# Minibinder variants against a YCII-related domain-containing protein

The target was a YCII-related domain-containing protein from Alphaproteobacteria.

Target sequence: MRPTFPFDATEAEMAAMGQHMAYWQQQAEAGPAIAVGPVFDPAGAWGLALVEADDEAQARRLSEDDPITGMNLGFSYEVLPVPSLILRRG

Starting binder: SKKKIYILRYRYEEPEPAARAFAYYMQELHLILQAKGKSEEEKEALIKKARRTLRRMLREARRIVEAAQ

Folding the sequences together gives this model.
Amino acid sequence: MRPTFPFDATEAEMAAMGQHMAYWQQQAEAGPAIAVGPVFDPAGAWGLALVEADDEAQARRLSEDDPITGMNLGFSYEVLPVPSLILRRG
Amino acid sequence: SKKKIYILRYRYEEPEPAARAFAYYMQELHLILQAKGKSEEEKEALIKKARRTLRRMLREARRIVEAAQ
Repeated sequence: MRPTFPFDATEAEMAAMGQHMAYWQQQAEAGPAIAVGPVFDPAGAWGLALVEADDEAQARRLSEDDPITGMNLGFSYEVLPVPSLILRRG
Repeated sequence: SKKKIYILRYRYEEPEPAARAFAYYMQELHLILQAKGKSEEEKEALIKKARRTLRRMLREARRIVEAAQ
């Protein structure tokens, strides 16, 4: 990662975020993602993907498969278990 | 089903004002890609505009970070 990133982000680097969004759109449409979206946290913005997986290893593989992970753009993932959900009635 | 639920949380590690700029950009991309009734050419033009906005926000983020040092 060059020291001036992200302040001098190139068109190609900005396009990488489109690939990231396309990846998660595909996971929501045909894969294991229940919901995906940005979180405007006052302590720092972050991205949310709520997913189904057999185990934590499979969930982590989903983050590793995100095209942005291999692009060295300074993004990192955390994998957090959610042992239960209460959902609105459908 | 024996599927489990996880949150995958991703963030730009540093600097903080730049992470906010990227979050806004990603929100704009989401809205554009989900927009109905727009041609691919119209979506491309909106994406290009969103990138110009991101550049402006990143310049401001740089000024904030440098002023704090």

All structures and effects on binding described here came from computational prediction, and none was measured in a laboratory.

## 1. Y25F

In the starting binder, the initial reference, Tyr25 of the first helix lay against target Met14 and Met17 and hydrogen-bonded to the Met14 backbone. Replacing it with phenylalanine was predicted to be harmless, and the reference stayed unchanged. The ring kept only the Met17 contact, suggesting that the hydroxyl was dispensable.

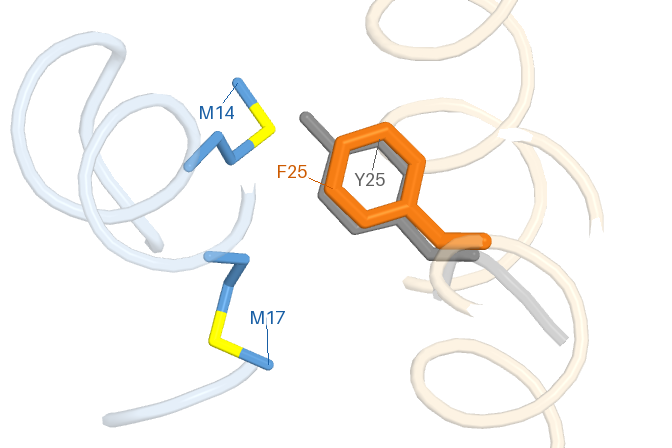
Y25F beside target Met14 and Met17, with the old side chain gray, the new one orange and target residues blue. Throughout, dashed lines are the polar contacts of just the one model drawn; the text goes by what most predictions agree on, which may be fewer bonds.

## 2. R9E

Arg9, on the binder's strand, touched target Trp46 and formed a salt bridge with Glu78. Reversing its charge left predicted binding about the same. Glu9 retained the Trp46 contact and a backbone hydrogen bond to Glu78, which probably mattered more than charge.

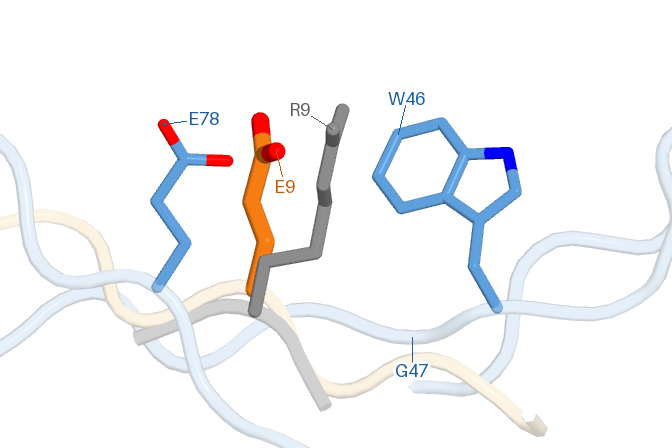
R9E with target Trp46, Gly47 and Glu78.

## 3. F22Y

Phe22, in the binder's first helix, contacted target Pro6, Met17 and Phe75. Tyrosine here was predicted to be harmless. It lost Phe75 but reached target Ala9 and hydrogen-bonded to the Pro6 backbone, perhaps an even exchange.

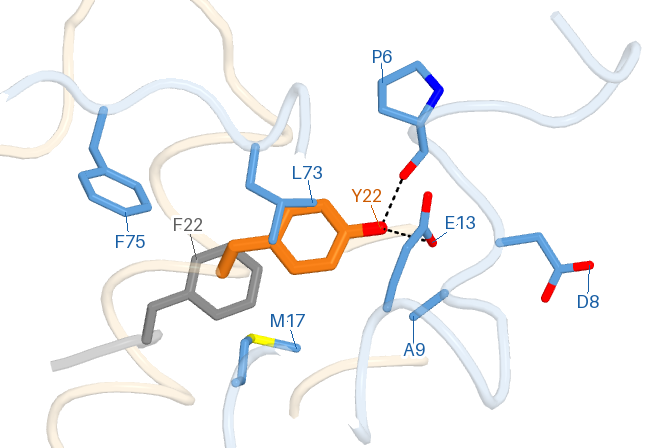
F22Y among target Pro6, Ala9, Met17 and Phe75.

## 4. R55N

From the binder's second helix, Arg55 formed a salt bridge with target Glu11, hydrogen-bonded to the Ala9 backbone and touched Met14. With asparagine, predicted binding was essentially unchanged. Asn55 only grazed Met14, so those polar interactions apparently contributed little.

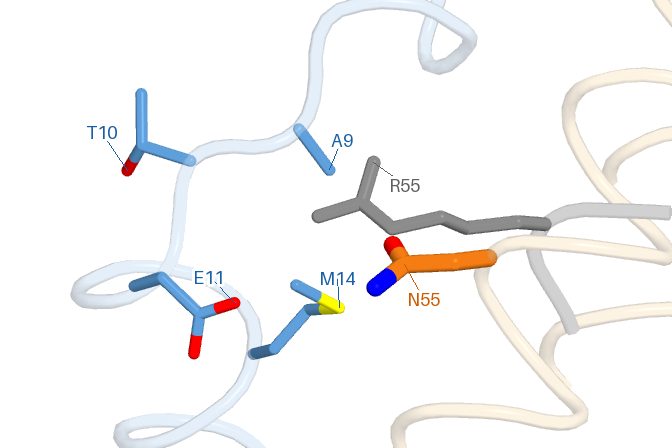
R55N near target Ala9, Glu11 and Met14.

## 5. K3H

Lys3, just before the binder's strand, touched target Ala53 and paired with the charge of Asp54. Histidine made no appreciable difference to predicted binding. Its hydrogen bond to Asp54 may have compensated for the lost salt bridge.

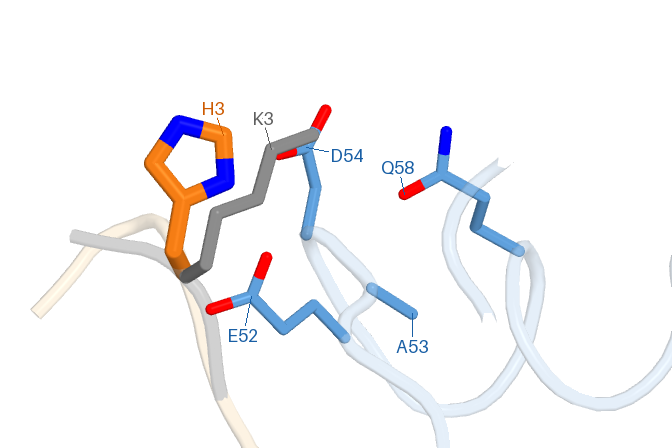
K3H beside target Ala53 and Asp54.

## 6. R51E

Arg51, in the binder's second helix, contacted target Met14 and Ala15 and formed a salt bridge with Glu11. The switch to glutamate was predicted to be harmless. Glu51 kept only Met14, and binder Arg55 also lost its bridge to Glu11, implying that neither charge pair was essential.

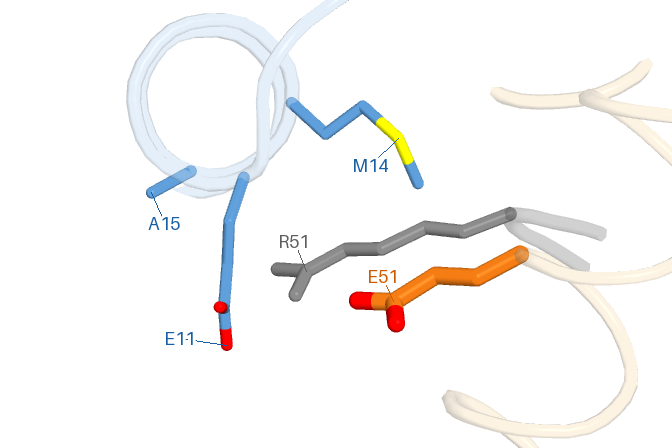
R51E with target Glu11, Met14 and Ala15.

## 7. Y10R

Tyr10, on the binder's strand, hydrogen-bonded to target His20 and the Gly47 backbone and rested against Phe75 and Tyr77. Predicted binding held steady with arginine. Arg10 kept the same partners, plausibly because its long side chain could both pack and donate hydrogen bonds.

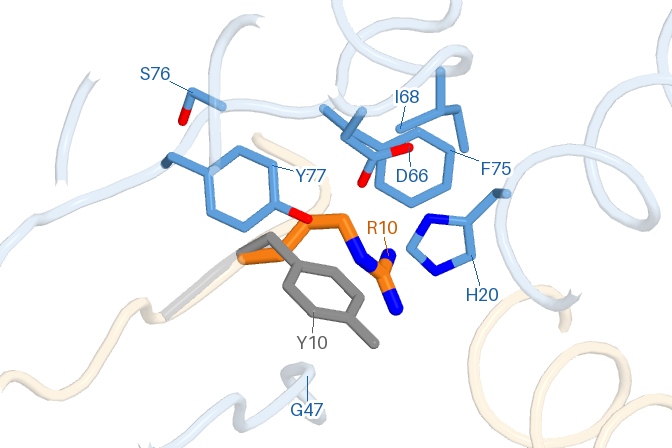
Y10R among target His20, Gly47, Phe75 and Tyr77.

## 8. Y24F

Tyr24, in the binder's first helix, leaned on target Phe40. Removing its hydroxyl was predicted to be harmless. Phe24 made no consistent contact with the target, which suggested a peripheral role.

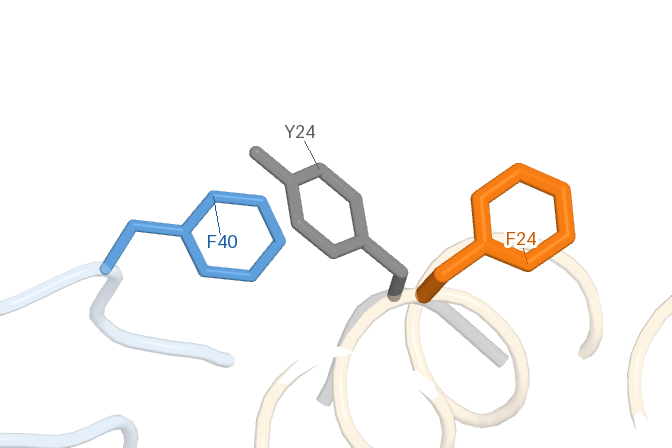
Y24F near target Phe40.

## 9. Y25R

Arginine replaced binder Tyr25, which touched target Met14 and Met17. Predicted binding was weaker, and the starting binder remained the reference. The variant could not be placed reliably on the target, so contacts offered no explanation. Since phenylalanine was tolerated, the methionines may have preferred an uncharged ring.

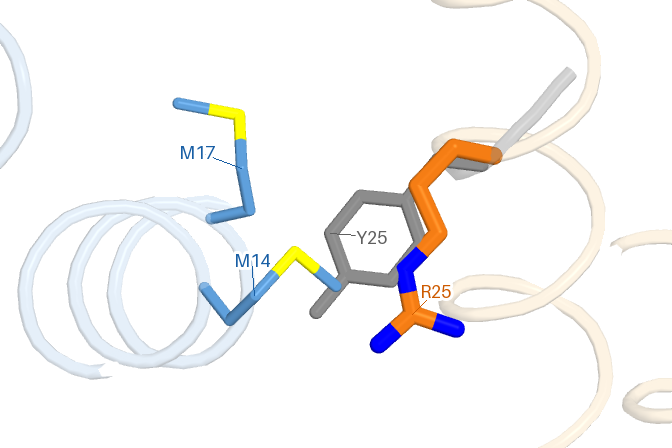
Y25R with target Met14 and Met17.

## 10. M26E

Met26, in the binder's first helix, lay against target His20 and Met21. With glutamate, predicted binding was much stronger, and this variant became the reference. Glu26 touched target Met21 and Pro38, while binder Arg9, Tyr10 and Tyr12 gained contacts with target Leu80, Leu48 and Met17, respectively. A carboxylate may have suited the neighbourhood of His20 and let the binder settle more closely, although Glu26 showed no hydrogen bond to it in this model.

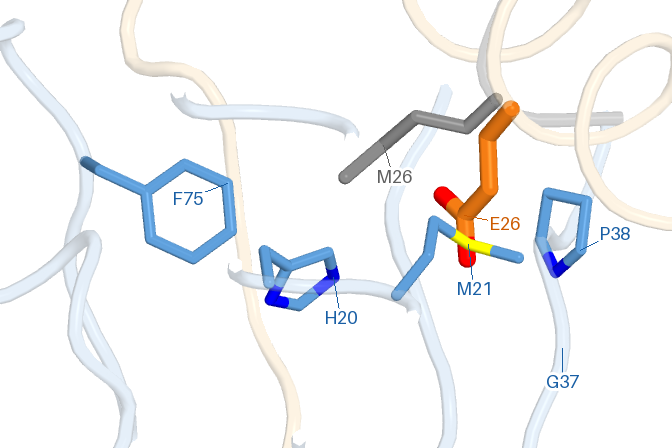
M26E beside target His20, Met21 and Pro38.

## 11. A61F

Ala61, in the binder's second helix, touched target Phe7. Enlarging it to phenylalanine was predicted to be very harmful. Phe61 still met Phe7, but binder Arg9, Tyr10 and Arg20 lost their contacts with target Leu80, Leu48 and Phe40. The added bulk may have shifted the whole binder.

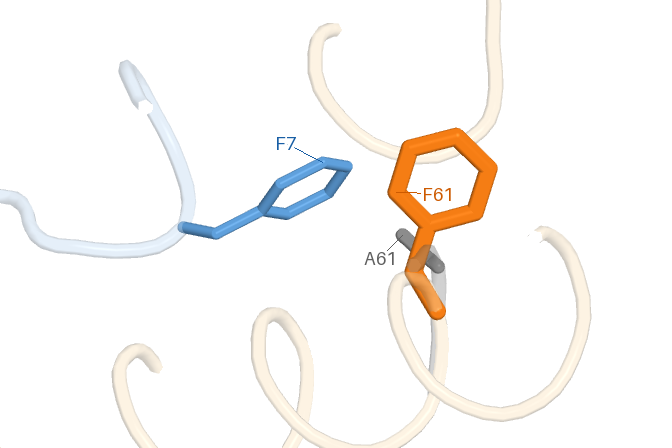
A61F next to target Phe7.

## 12. I7M

Ile7, on the binder's strand, sat among target Leu48, Leu80 and Val82. Methionine gave weaker predicted binding. It kept the backbone hydrogen bond to Leu80 but traded Val82 for target Trp46. Branched isoleucine, which favors strands, probably fitted this hydrophobic patch better than a flexible chain.

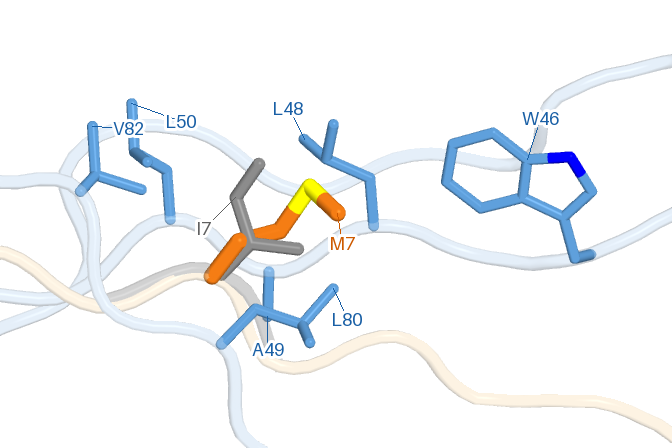
I7M among target Trp46, Leu48, Leu80 and Val82.

## 13. Y12L

Tyr12, in the loop after the binder's strand, contacted target Met17 and Phe75. The edit to leucine was predicted to be harmful. Leu12 touched target Pro6, Gly74 and Phe75 but not Met17, and binder Glu26 lost target Pro38. Leucine may have lacked the reach to hold the earlier arrangement.

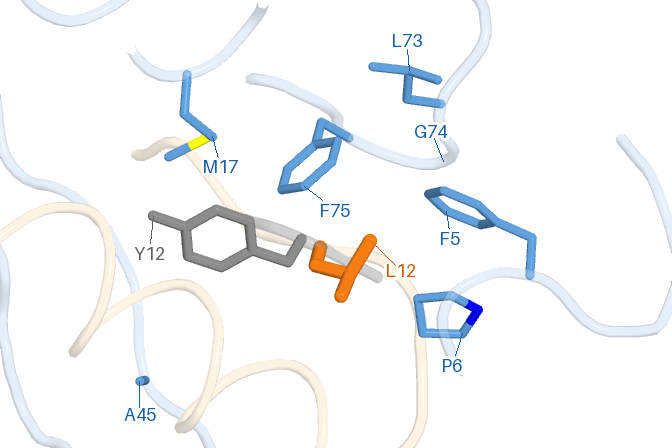
Y12L with target Pro6, Met17, Gly74 and Phe75.

## 14. E26D

Binder Glu26, which touched target Met21 and Pro38, was shortened to aspartate. Predicted binding became much weaker. Asp26 kept Met21 but no longer reached Pro38. As glutamate outperformed both methionine and aspartate, the position appeared to require charge and length together.

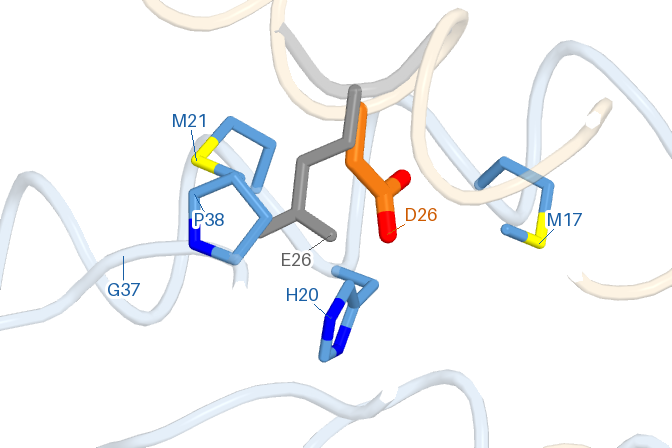
E26D near target His20, Met21 and Pro38.

## 15. L58P

Leu58, within the binder's second helix, rested on target Phe7. Proline was predicted to be highly harmful. Pro58 had no stable target contact, and binder Arg9, Tyr10 and Tyr12 lost the packing gained with M26E. Lacking a backbone amide hydrogen, proline probably distorted the helix.

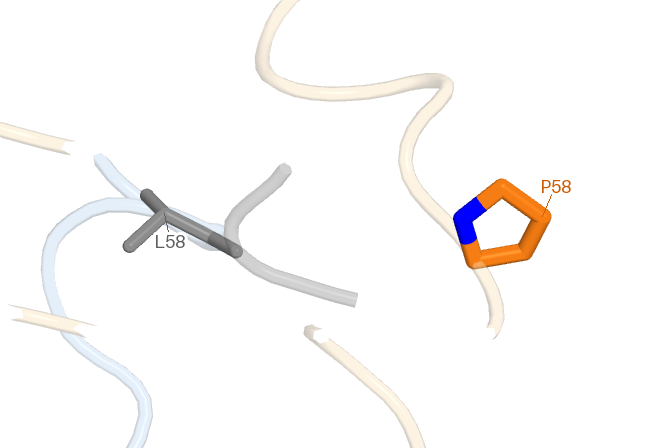
L58P with the old binder overlaid on the new pose and no target residue close enough to draw.

## 16. Y12F

This edit removed the hydroxyl from binder Tyr12, the neighbour of target Met17 and Phe75. The variant had weaker predicted binding. Phe12 kept only Phe75 and, as with leucine, binder Arg9 and Tyr10 lost target Leu80 and Leu48. Both replacements lost Met17, suggesting that the full tyrosine side chain was needed.

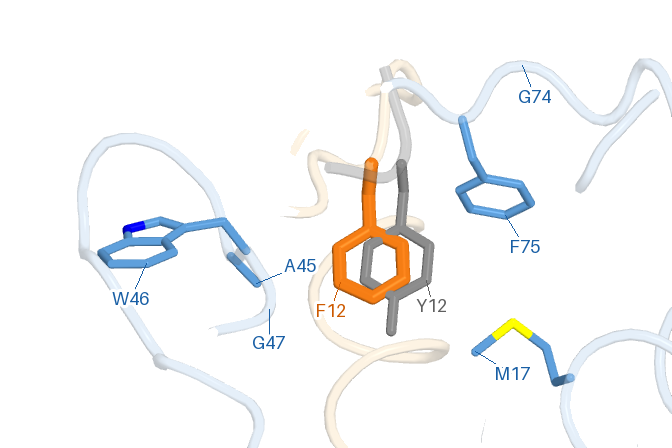
Y12F beside target Met17 and Phe75.

## 17. E13S

Glu13, in the loop after the binder's strand, touched target Gly74 and hydrogen-bonded to Ser76. Serine was predicted to be helpful, and the variant, which retained M26E, became the reference. Ser13 contacted target Pro6 and hydrogen-bonded to the Leu73 backbone, so its small size may have let the loop fit more closely. Binder Tyr10 and Glu26 also gained hydrogen bonds to target His20, but both bonds had appeared with A61F and could not alone explain the gain.

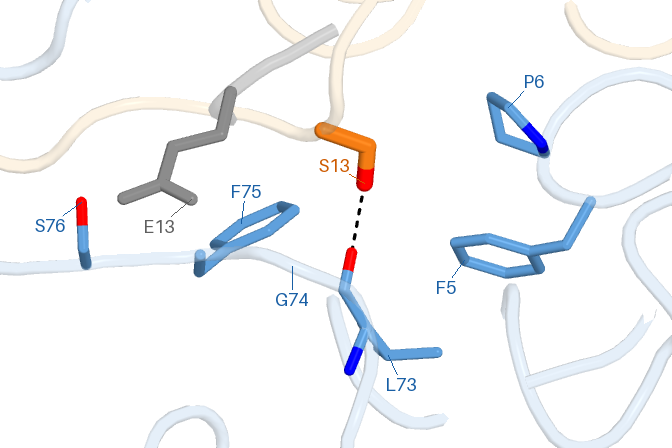
E13S among target Pro6, Leu73, Gly74 and Ser76.

## 18. F22W

In the reference, binder Phe22 lay against target Pro6 and Met17. Predicted binding was weaker with tryptophan, which left both partners for target Ala9, Glu13 and Met14. The site had accepted tyrosine in the starting binder, but the double ring was probably too large.

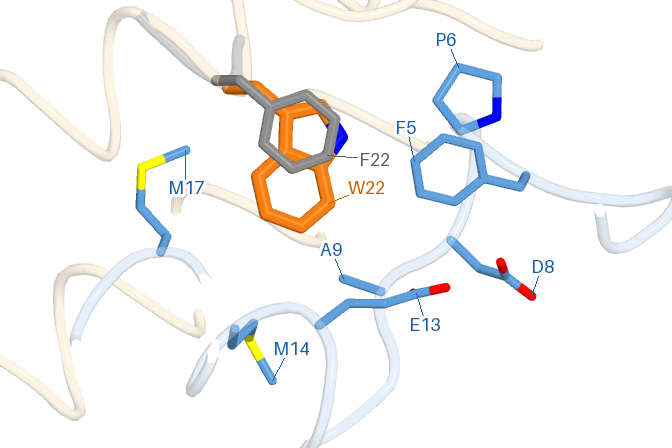
F22W with target Pro6, Ala9, Glu13, Met14 and Met17.

## 19. Y10R

Arginine again replaced binder Tyr10, which now contacted target His20, Gly47, Leu48 and Tyr77. In this background the edit was predicted to be harmful. Arg10 kept the hydrogen bonds but exchanged Leu48 for target Phe75, and binder Ser13 lost its bond to target Leu73. The starting binder had neither interaction to lose, which may explain its tolerance of the same edit.

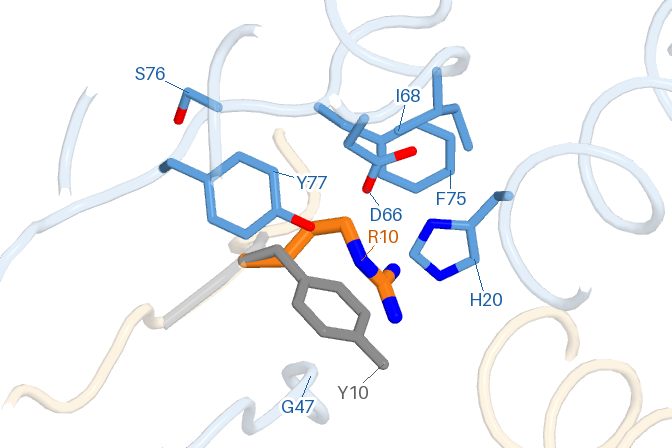
Y10R beside target His20, Gly47, Phe75 and Tyr77.

## The best design and the target's preferences

The best design was E13S/M26E, with much stronger predicted binding than the starting binder.

Final sequence: SKKKIYILRYRYSEPEPAARAFAYYEQELHLILQAKGKSEEEKEALIKKARRTLRRMLREARRIVEAAQ

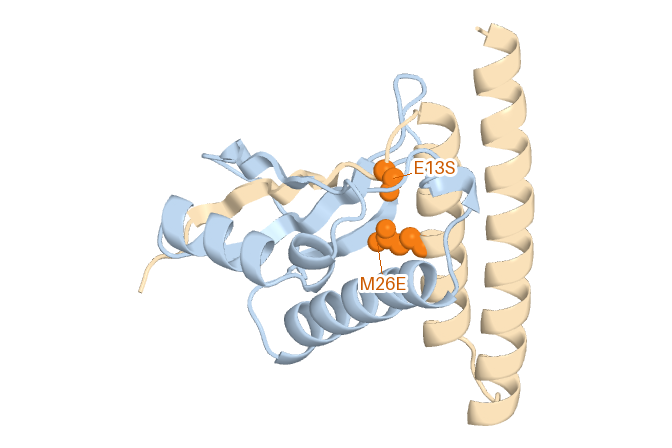
The final complex, with the target pale blue, the binder pale orange and the E13S/M26E side chains as orange spheres.

The modelled interface rested on binder residues 4 to 11, which paired with target strands through backbone hydrogen bonds. Binder Ile5, Tyr6 and Leu8 packed extensively there but were never varied. Along this strand and the following loop, the predictions favored branched isoleucine at position 7, tyrosine at 10 and 12, and a small polar serine at 13.

In the binder's helices, the predictions favored above all glutamate at 26, long enough to reach target His20 and Pro38. They also favored single aromatic rings at 22 and 25, beside target Met17, and leucine at 58 with a small alanine at 61, against target Phe7. The salt bridges from binder positions 3, 9, 51 and 55 appeared individually dispensable in the starting design.

The changes to avoid, according to the predictions, were a shorter acid at 26, proline at 58 and bulk at 61. Less severe penalties came from methionine at 7, leucine or phenylalanine at 12, tryptophan at 22, arginine at 25 and, once E13S/M26E was present, arginine at 10.